The binder covered a patch of β-strands and adjoining loops on a bacterial PilZ domain-containing protein. The strands presented valine, leucine and methionine side chains alongside a histidine and an arginine, and the loops added small and polar residues.

Target sequence: MKVQLQRQAVRLRVDEEELAQLLAGESVENLTRFGGDRGWGMVLSLHAGQQAVLLEGSEYCRLMLPREAVQSLALRLPCRDGLGFGIALDDDISLQLQFDVDVRDSLRQRGPHRRAPST

Starting minibinder, 87 residues: NEANDALVSPEELERFFARLRRIARKIRAAAEAGDEKAARRYLREFEAAVRKMRHGRHKRILLQILKKAQSPAEFVSLFEAYMRSPQ

Here is the predicted structure of the unmutated complex.
Amino acid sequence: MKVQLQRQAVRLRVDEEELAQLLAGESVENLTRFGGDRGWGMVLSLHAGQQAVLLEGSEYCRLMLPREAVQSLALRLPCRDGLGFGIALDDDISLQLQFDVDVRDSLRQRGPHRRAPST
Amino acid sequence: NEANDALVSPEELERFFARLRRIARKIRAAAEAGDEKAARRYLREFEAAVRKMRHGRHKRILLQILKKAQSPAEFVSLFEAYMRSPQ
């Protein structure tokens, strides 16, 4: 999973294999280790609810996205447009999240402009 | 020190999660039946069990789920997603 951070904006990009893992109920992650027990990363998983939720951890932030939103996006692939979420945090801070599926990988797996024939 | 989570035996941790899963099933059943009063009562039981857990990563994450969930149904969805992910 590719992660881009810019102040209160986060962009996540997965390939088709990672998307299949998410839809199967598995998580995907990006962890960077700095030595010892120090690290930074994000763990992405899906849930049956309707909101995006951020859970803070010692080494990772856990991000949970609505499964129905990600399933709907998967049915539209290949697609350059992803999903956007606003996540309310403590202290009236918000996080802007963009979730995408790599359009070049979708084209390789599914072919151009047609989703169903790429099975 | 969150590393002290490792002082809990795997069997003890499994028993705690088995209890929490049982309460979560009651919450889900009550929420699906539209019984908001029962769902919230079972959610309070779940919270009480979590607050008795030893300090550590699981307790901290479960307390965040309890705080952030906007309904008993959403709480169960987040808890189940957490339990499915690698620990």
């Amino acid at each position: 999973m590719k992660v881009q951070l810019q102040r209160q904006a986060v962009r996540l990009r997965v390939d088709e294999e990672e998307l299949a893992q998410l839809l199967a109920g598995e998580s995907v992650e990006n962890l960077t280790r700095f030595g010892g027990d120090r690290g930074w990363g994000m763990v992405l998983s899906l849930h049956a609810g309707q909101q995006a939720v951020l859970l803070e951890g010692s080494e990772y932030c856990r991000l949970m996205l609505p499964r129905e939103a990600v399933q709907s996006l998967a049915l539209r692939l290949p697609c350059r447009d992803g999903l956007g979420f606003g996540i309310a945090l403590d202290d009236d801070i918000s996080l802007q999240l963009q979730f995408d599926v790599d359009v070049r990988d979708s084209l390789r797996q599914r072919g151009p402009h047609r989703r169903a024939p790429s099975t | 020190n969150e590393a002290n989570d490792a002082l809990v035996s795997p069997e003890e941790l499994e028993r705690f999660f088995a209890r929490l899963r049982r309460i979560a099933r009651k919450i889900r059943a009550a929420a699906e039946a539209g019984d908001e009063k029962a769902a919230r009562r079972y959610l309070r039981e779940f919270e009480a069990a979590v607050r008795k857990m030893r300090h550590g990563r699981h307790k901290r994450i479960l307390l965040q789920i309890l705080k952030k969930a906007q309904s008993p149904a959403e709480f169960v969805s987040l808890f189940e997603a957490y339990m499915r992910s690698p620990q």

All structures here were predicted, and every verdict on binding was computed from their interfaces rather than measured.

At the start, binder helix 3 lay against target V53 through E56, while helix 4 and the tail after it reached target H47, Q51, R62 and M64. Each variant was made from the best design so far, called the reference, and compared with it. Edits always refer to binder positions.

## Variant 1: I65Y

I65Y, in helix 3, was predicted to be very harmful. The isoleucine had packed against target L55, whereas with tyrosine the binder could not be placed with confidence. The larger aromatic side chain probably did not fit the space against the strand.

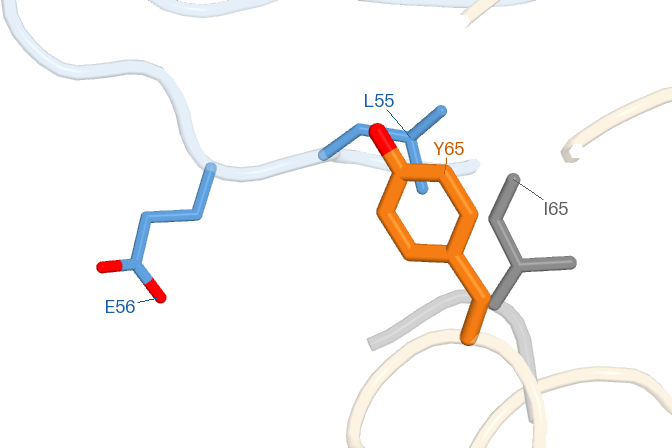
I65Y near target L55 and E56, with the old side chain in gray, the new one in orange and target residues in blue. Dashes in these pictures mark polar contacts in a single prediction; the text follows the consensus of the predictions, so the two can differ.

## Variant 2: K68I

With K68I, also in helix 3, predicted affinity decreased. The lysine had rested on target V53 and hydrogen-bonded to the backbone of target L54. Isoleucine still touched V53, and its own backbone bonded to target Q51, but the link to L54 was gone. A hydrocarbon side chain cannot donate a hydrogen bond, which may explain the decline.

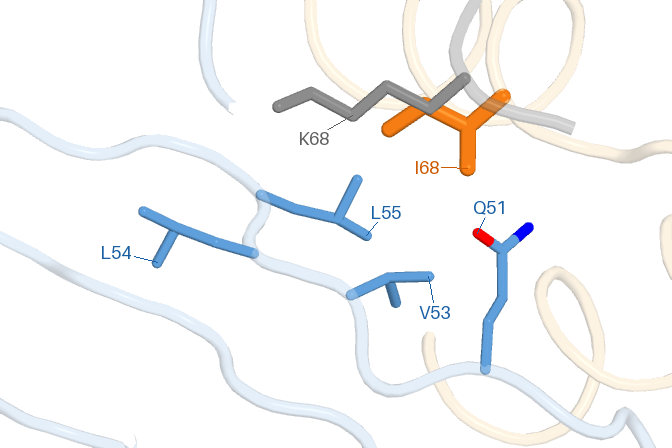
K68I beside target Q51, V53, L54 and L55.

## Variant 3: Q64V

Predicted binding was weaker after Q64V in helix 3. The glutamine had lain along target L55 and E56, forming a hydrogen bond to the E56 backbone. Valine held no lasting contact, and the binder sat differently on the target. Glutamine's reach and amide group may therefore have helped to position the helix.

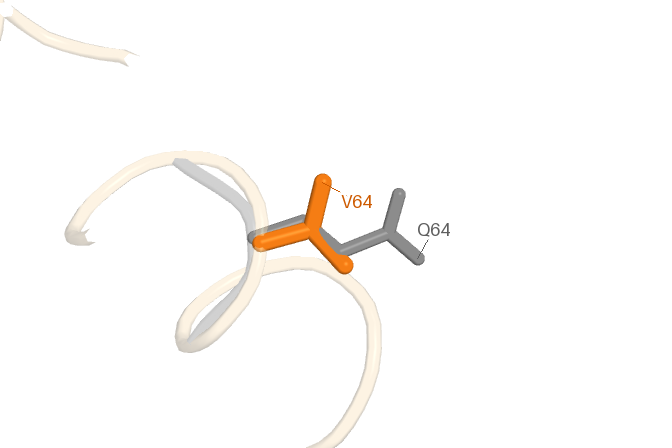
Q64V, with the old binder superimposed on the new pose.

## Variant 4: A81I

A81I, in helix 4, left predicted affinity about the same. Like alanine, isoleucine packed against target H47 and M64. Nearby, binder E74 gained contact with target H47 and G49, while binder S77 exchanged its hydrogen bonds to those residues for one to the target A48 backbone. Gains and losses may have balanced, and the edit was not kept.

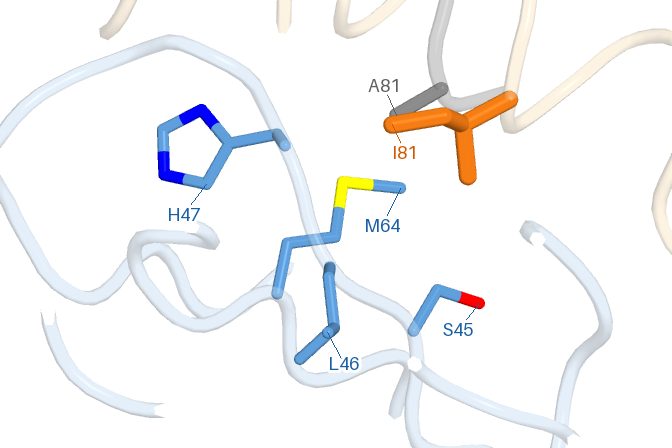
A81I among target S45, L46, H47 and M64.

## Variant 5: E2S

E2S, in the N-terminal loop, was predicted to be harmless but no improvement. The glutamate's hydrogen bond to target S58 disappeared, and serine supplied no stable replacement, suggesting that this bond contributed little. The starting design remained the reference.

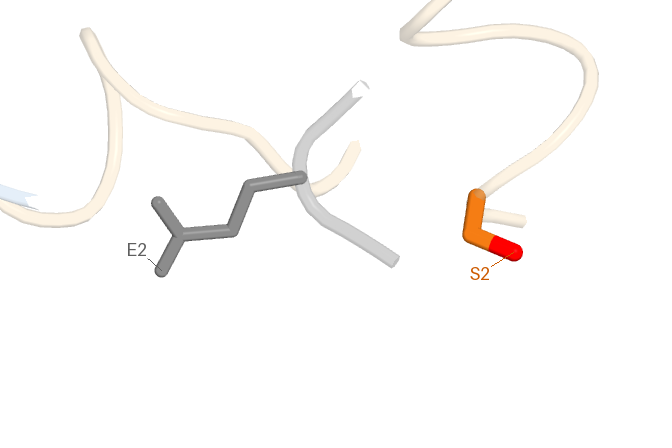
E2S, with the old binder overlaid on the new pose.

## Variant 6: F75A

F75A, in helix 4, made the design more likely to bind, by the model. Neither side chain touched the target consistently, so direct contacts did not explain the gain. Removing the ring may have changed how the binder's helices settled together. This variant became the reference.

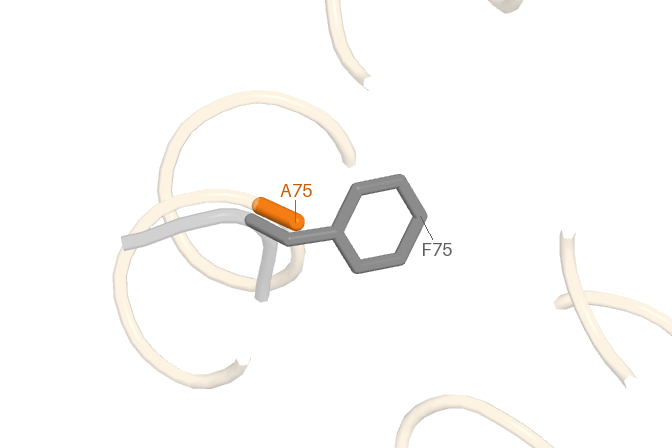
F75A on the binder, with no target residue close enough to show.

## Variant 7: E45A

Predicted binding was essentially unchanged by E45A in helix 2. Neither glutamate nor alanine engaged the target. Elsewhere, binder Q70 lost a hydrogen bond to target Q51 at no evident cost. The edit was not carried forward.

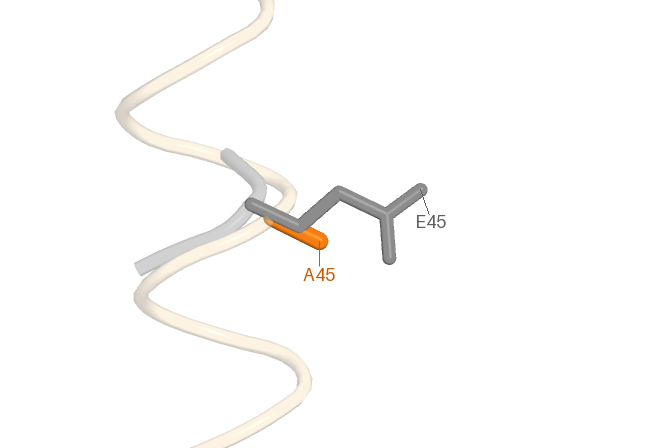
E45A on the binder, with no target residue nearby.

## Variant 8: A81V

A81V increased predicted affinity and joined F75A in the reference. Valine preserved alanine's packing against target H47 and M64. Binder E74 gained contact with H47, and binder S77 moved its hydrogen bond from H47 to the target A48 backbone while ceasing to pack there. Binder R84 lost a bond to the target L46 backbone.

Valine may have filled the space better than either the smaller alanine or the larger isoleucine, although isoleucine had been tried before F75A was present.

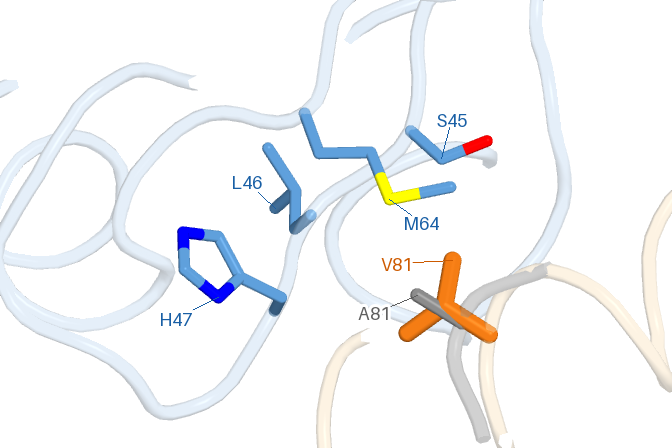
A81V facing target S45, L46, H47 and M64.

## Variant 9: E74S

E74S, in helix 4, was predicted to be harmful. The glutamate had leaned against target H47 and Q51 and hydrogen-bonded to Q51. Serine maintained none of this, and the backbone of binder K68 also lost its bond to Q51. Serine was probably too short to span the gap.

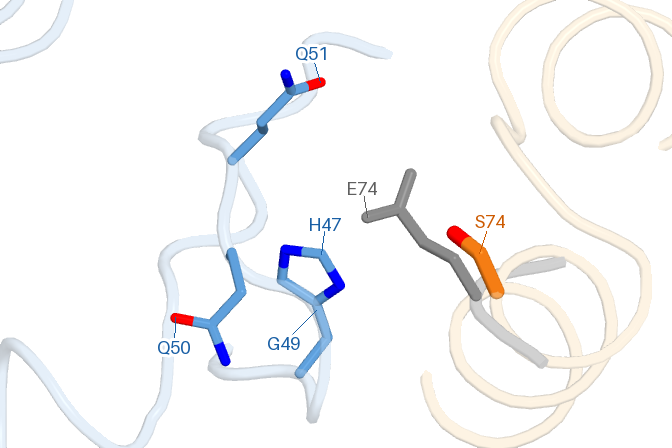
E74S near target H47, G49, Q50 and Q51.

## Variant 10: I65V

I65V made little difference to predicted affinity and was not kept. Valine met target L55 as isoleucine had. Taken with the tyrosine result, this suggested that the site accepted a slightly smaller branched side chain far more readily than a large ring.

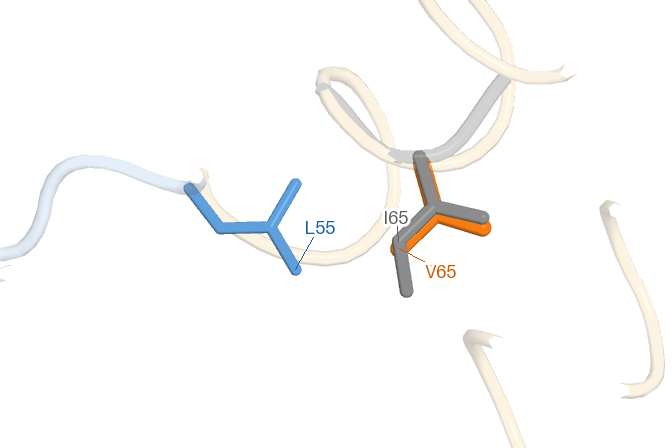
I65V against target L55.

## Variant 11: F16D

With F16D in helix 1, predicted binding was stronger, and the edit entered the reference. Position 16 had no persistent target contact before or after. Binder E2 gained a hydrogen bond to target S58, but removing that bond with E2S had hardly mattered, so the contacts offered no convincing explanation.

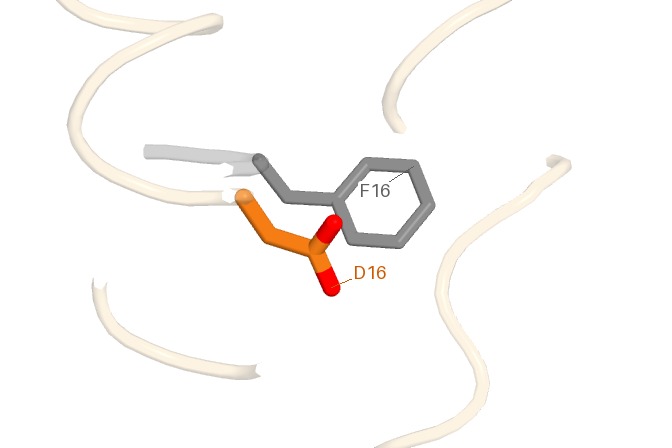
F16D on the binder, with no target residue in view.

## Variant 12: E74Q

Predicted affinity decreased with E74Q. Glutamine retained the hydrogen bond to target Q51 but lost glutamate's packing against target H47 and Q51. Because these side chains are nearly the same size, length alone seemed insufficient. The charge or hydrogen-bonding pattern of the carboxylate probably mattered too.

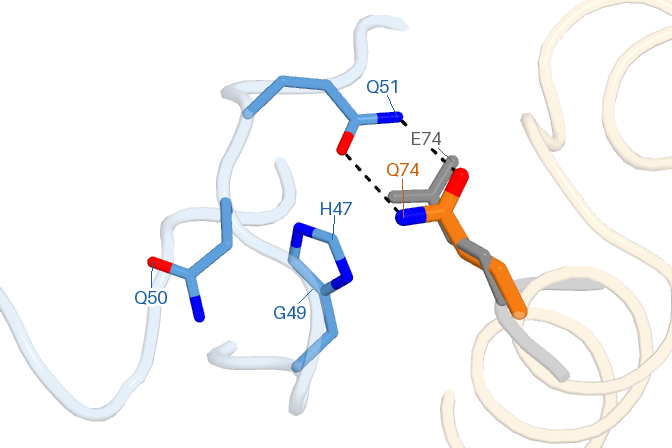
E74Q beside target H47, G49, Q50 and Q51.

## Variant 13: S85E

S85E, in the loop after helix 4, was predicted to be helpful. Serine had hydrogen-bonded to target R62. Glutamate formed a salt bridge with that arginine, packed against target V43 and S45, and hydrogen-bonded to S45. Its negative charge and longer reach plausibly let it engage more of the strand surface. This variant became the reference.

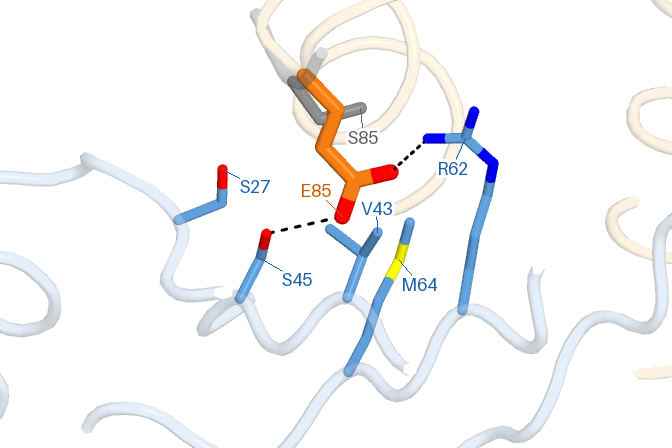
S85E among target S27, V43, S45, R62 and M64.

## Variant 14: S77R

By the model, S77R in helix 4 left the design less likely to bind. Serine had hydrogen-bonded to the target A48 backbone, whereas arginine only grazed target A48 and G49. Binder E74 also lost its packing against target H47. The long side chain seemed poorly suited to a close approach to this loop.

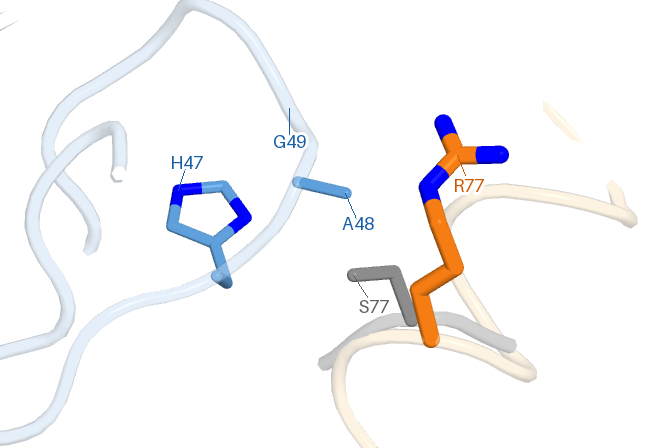
S77R next to target H47, A48 and G49.

## Variant 15: S77F

Predicted binding was far weaker with S77F. Serine's hydroxyl, able to bond with the target A48 backbone, gave way to a rigid nonpolar ring, and no reliable arrangement of the complex emerged. Crowding against the loop was a plausible cause, though there were no trustworthy new contacts to inspect.

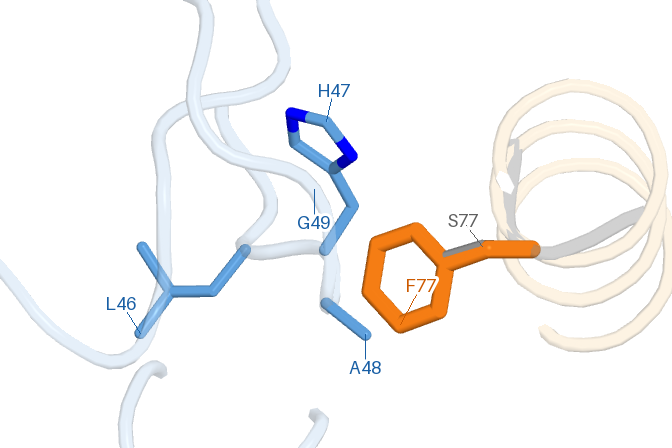
S77F overlaid on the earlier design's pose, near target L46, H47, A48 and G49.

## Variant 16: E74H

E74H lowered predicted affinity. Histidine packed against target H47 and hydrogen-bonded to it, but gave up glutamate's contacts with target Q51. Binder K68 lost its backbone bond to Q51, binder Q70 its packing there, and binder S77 its bond to target A48. The new bond to H47 apparently could not offset a looser fit along the loop.

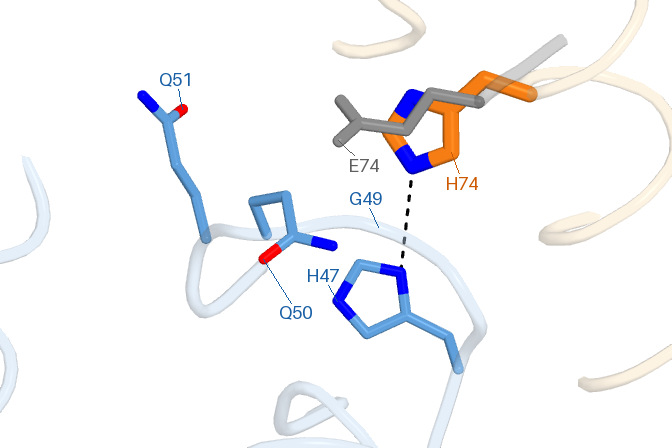
E74H alongside target H47, G49, Q50 and Q51.

## The resulting design and the target's preferences

The best design carried F16D/F75A/A81V/S85E, and its predicted binding was far stronger than that of the start.

Final sequence: NEANDALVSPEELERDFARLRRIARKIRAAAEAGDEKAARRYLREFEAAVRKMRHGRHKRILLQILKKAQSPAEAVSLFEVYMREPQ

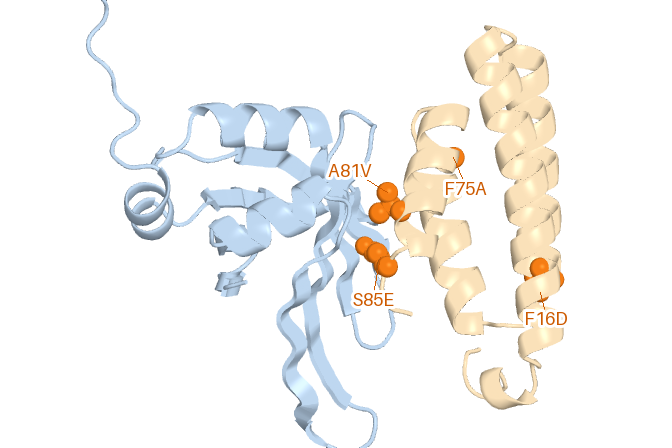
The whole final complex, with the target in pale blue, the binder in pale orange and side chains that differ from the start as orange spheres.

Along binder helix 3, the predictions favored a branched aliphatic residue at position 65, either isoleucine or valine, against target L55. They also favored long polar side chains able to reach the target's backbone, as binder Q64 and K68 did. Binder I61 added packing on L55, and binder K67 paired with target D90, but neither was varied.

Along helix 4 and the tail, the preferred residues were glutamate at 74 to span target H47 and Q51, a small serine at 77 beside target A48, valine at 81 over target H47 and M64, and glutamate at 85 opposite target R62. Binder L78 and Y82 also packed into this surface, with no alternatives tried. Away from the contacts, aspartate at 16 and alanine at 75 were preferred to phenylalanine, for reasons that remained unclear.

The predictions argued most strongly against large aromatic residues at binder positions 65 and 77. They also disfavored arginine at 77, branched hydrocarbons at 64 and 68, and serine, glutamine or histidine at 74. Overall, they favored modestly sized hydrophobic side chains against the strands, flanked by polar ones with the length and charge to meet the target's backbone, Q51 and R62.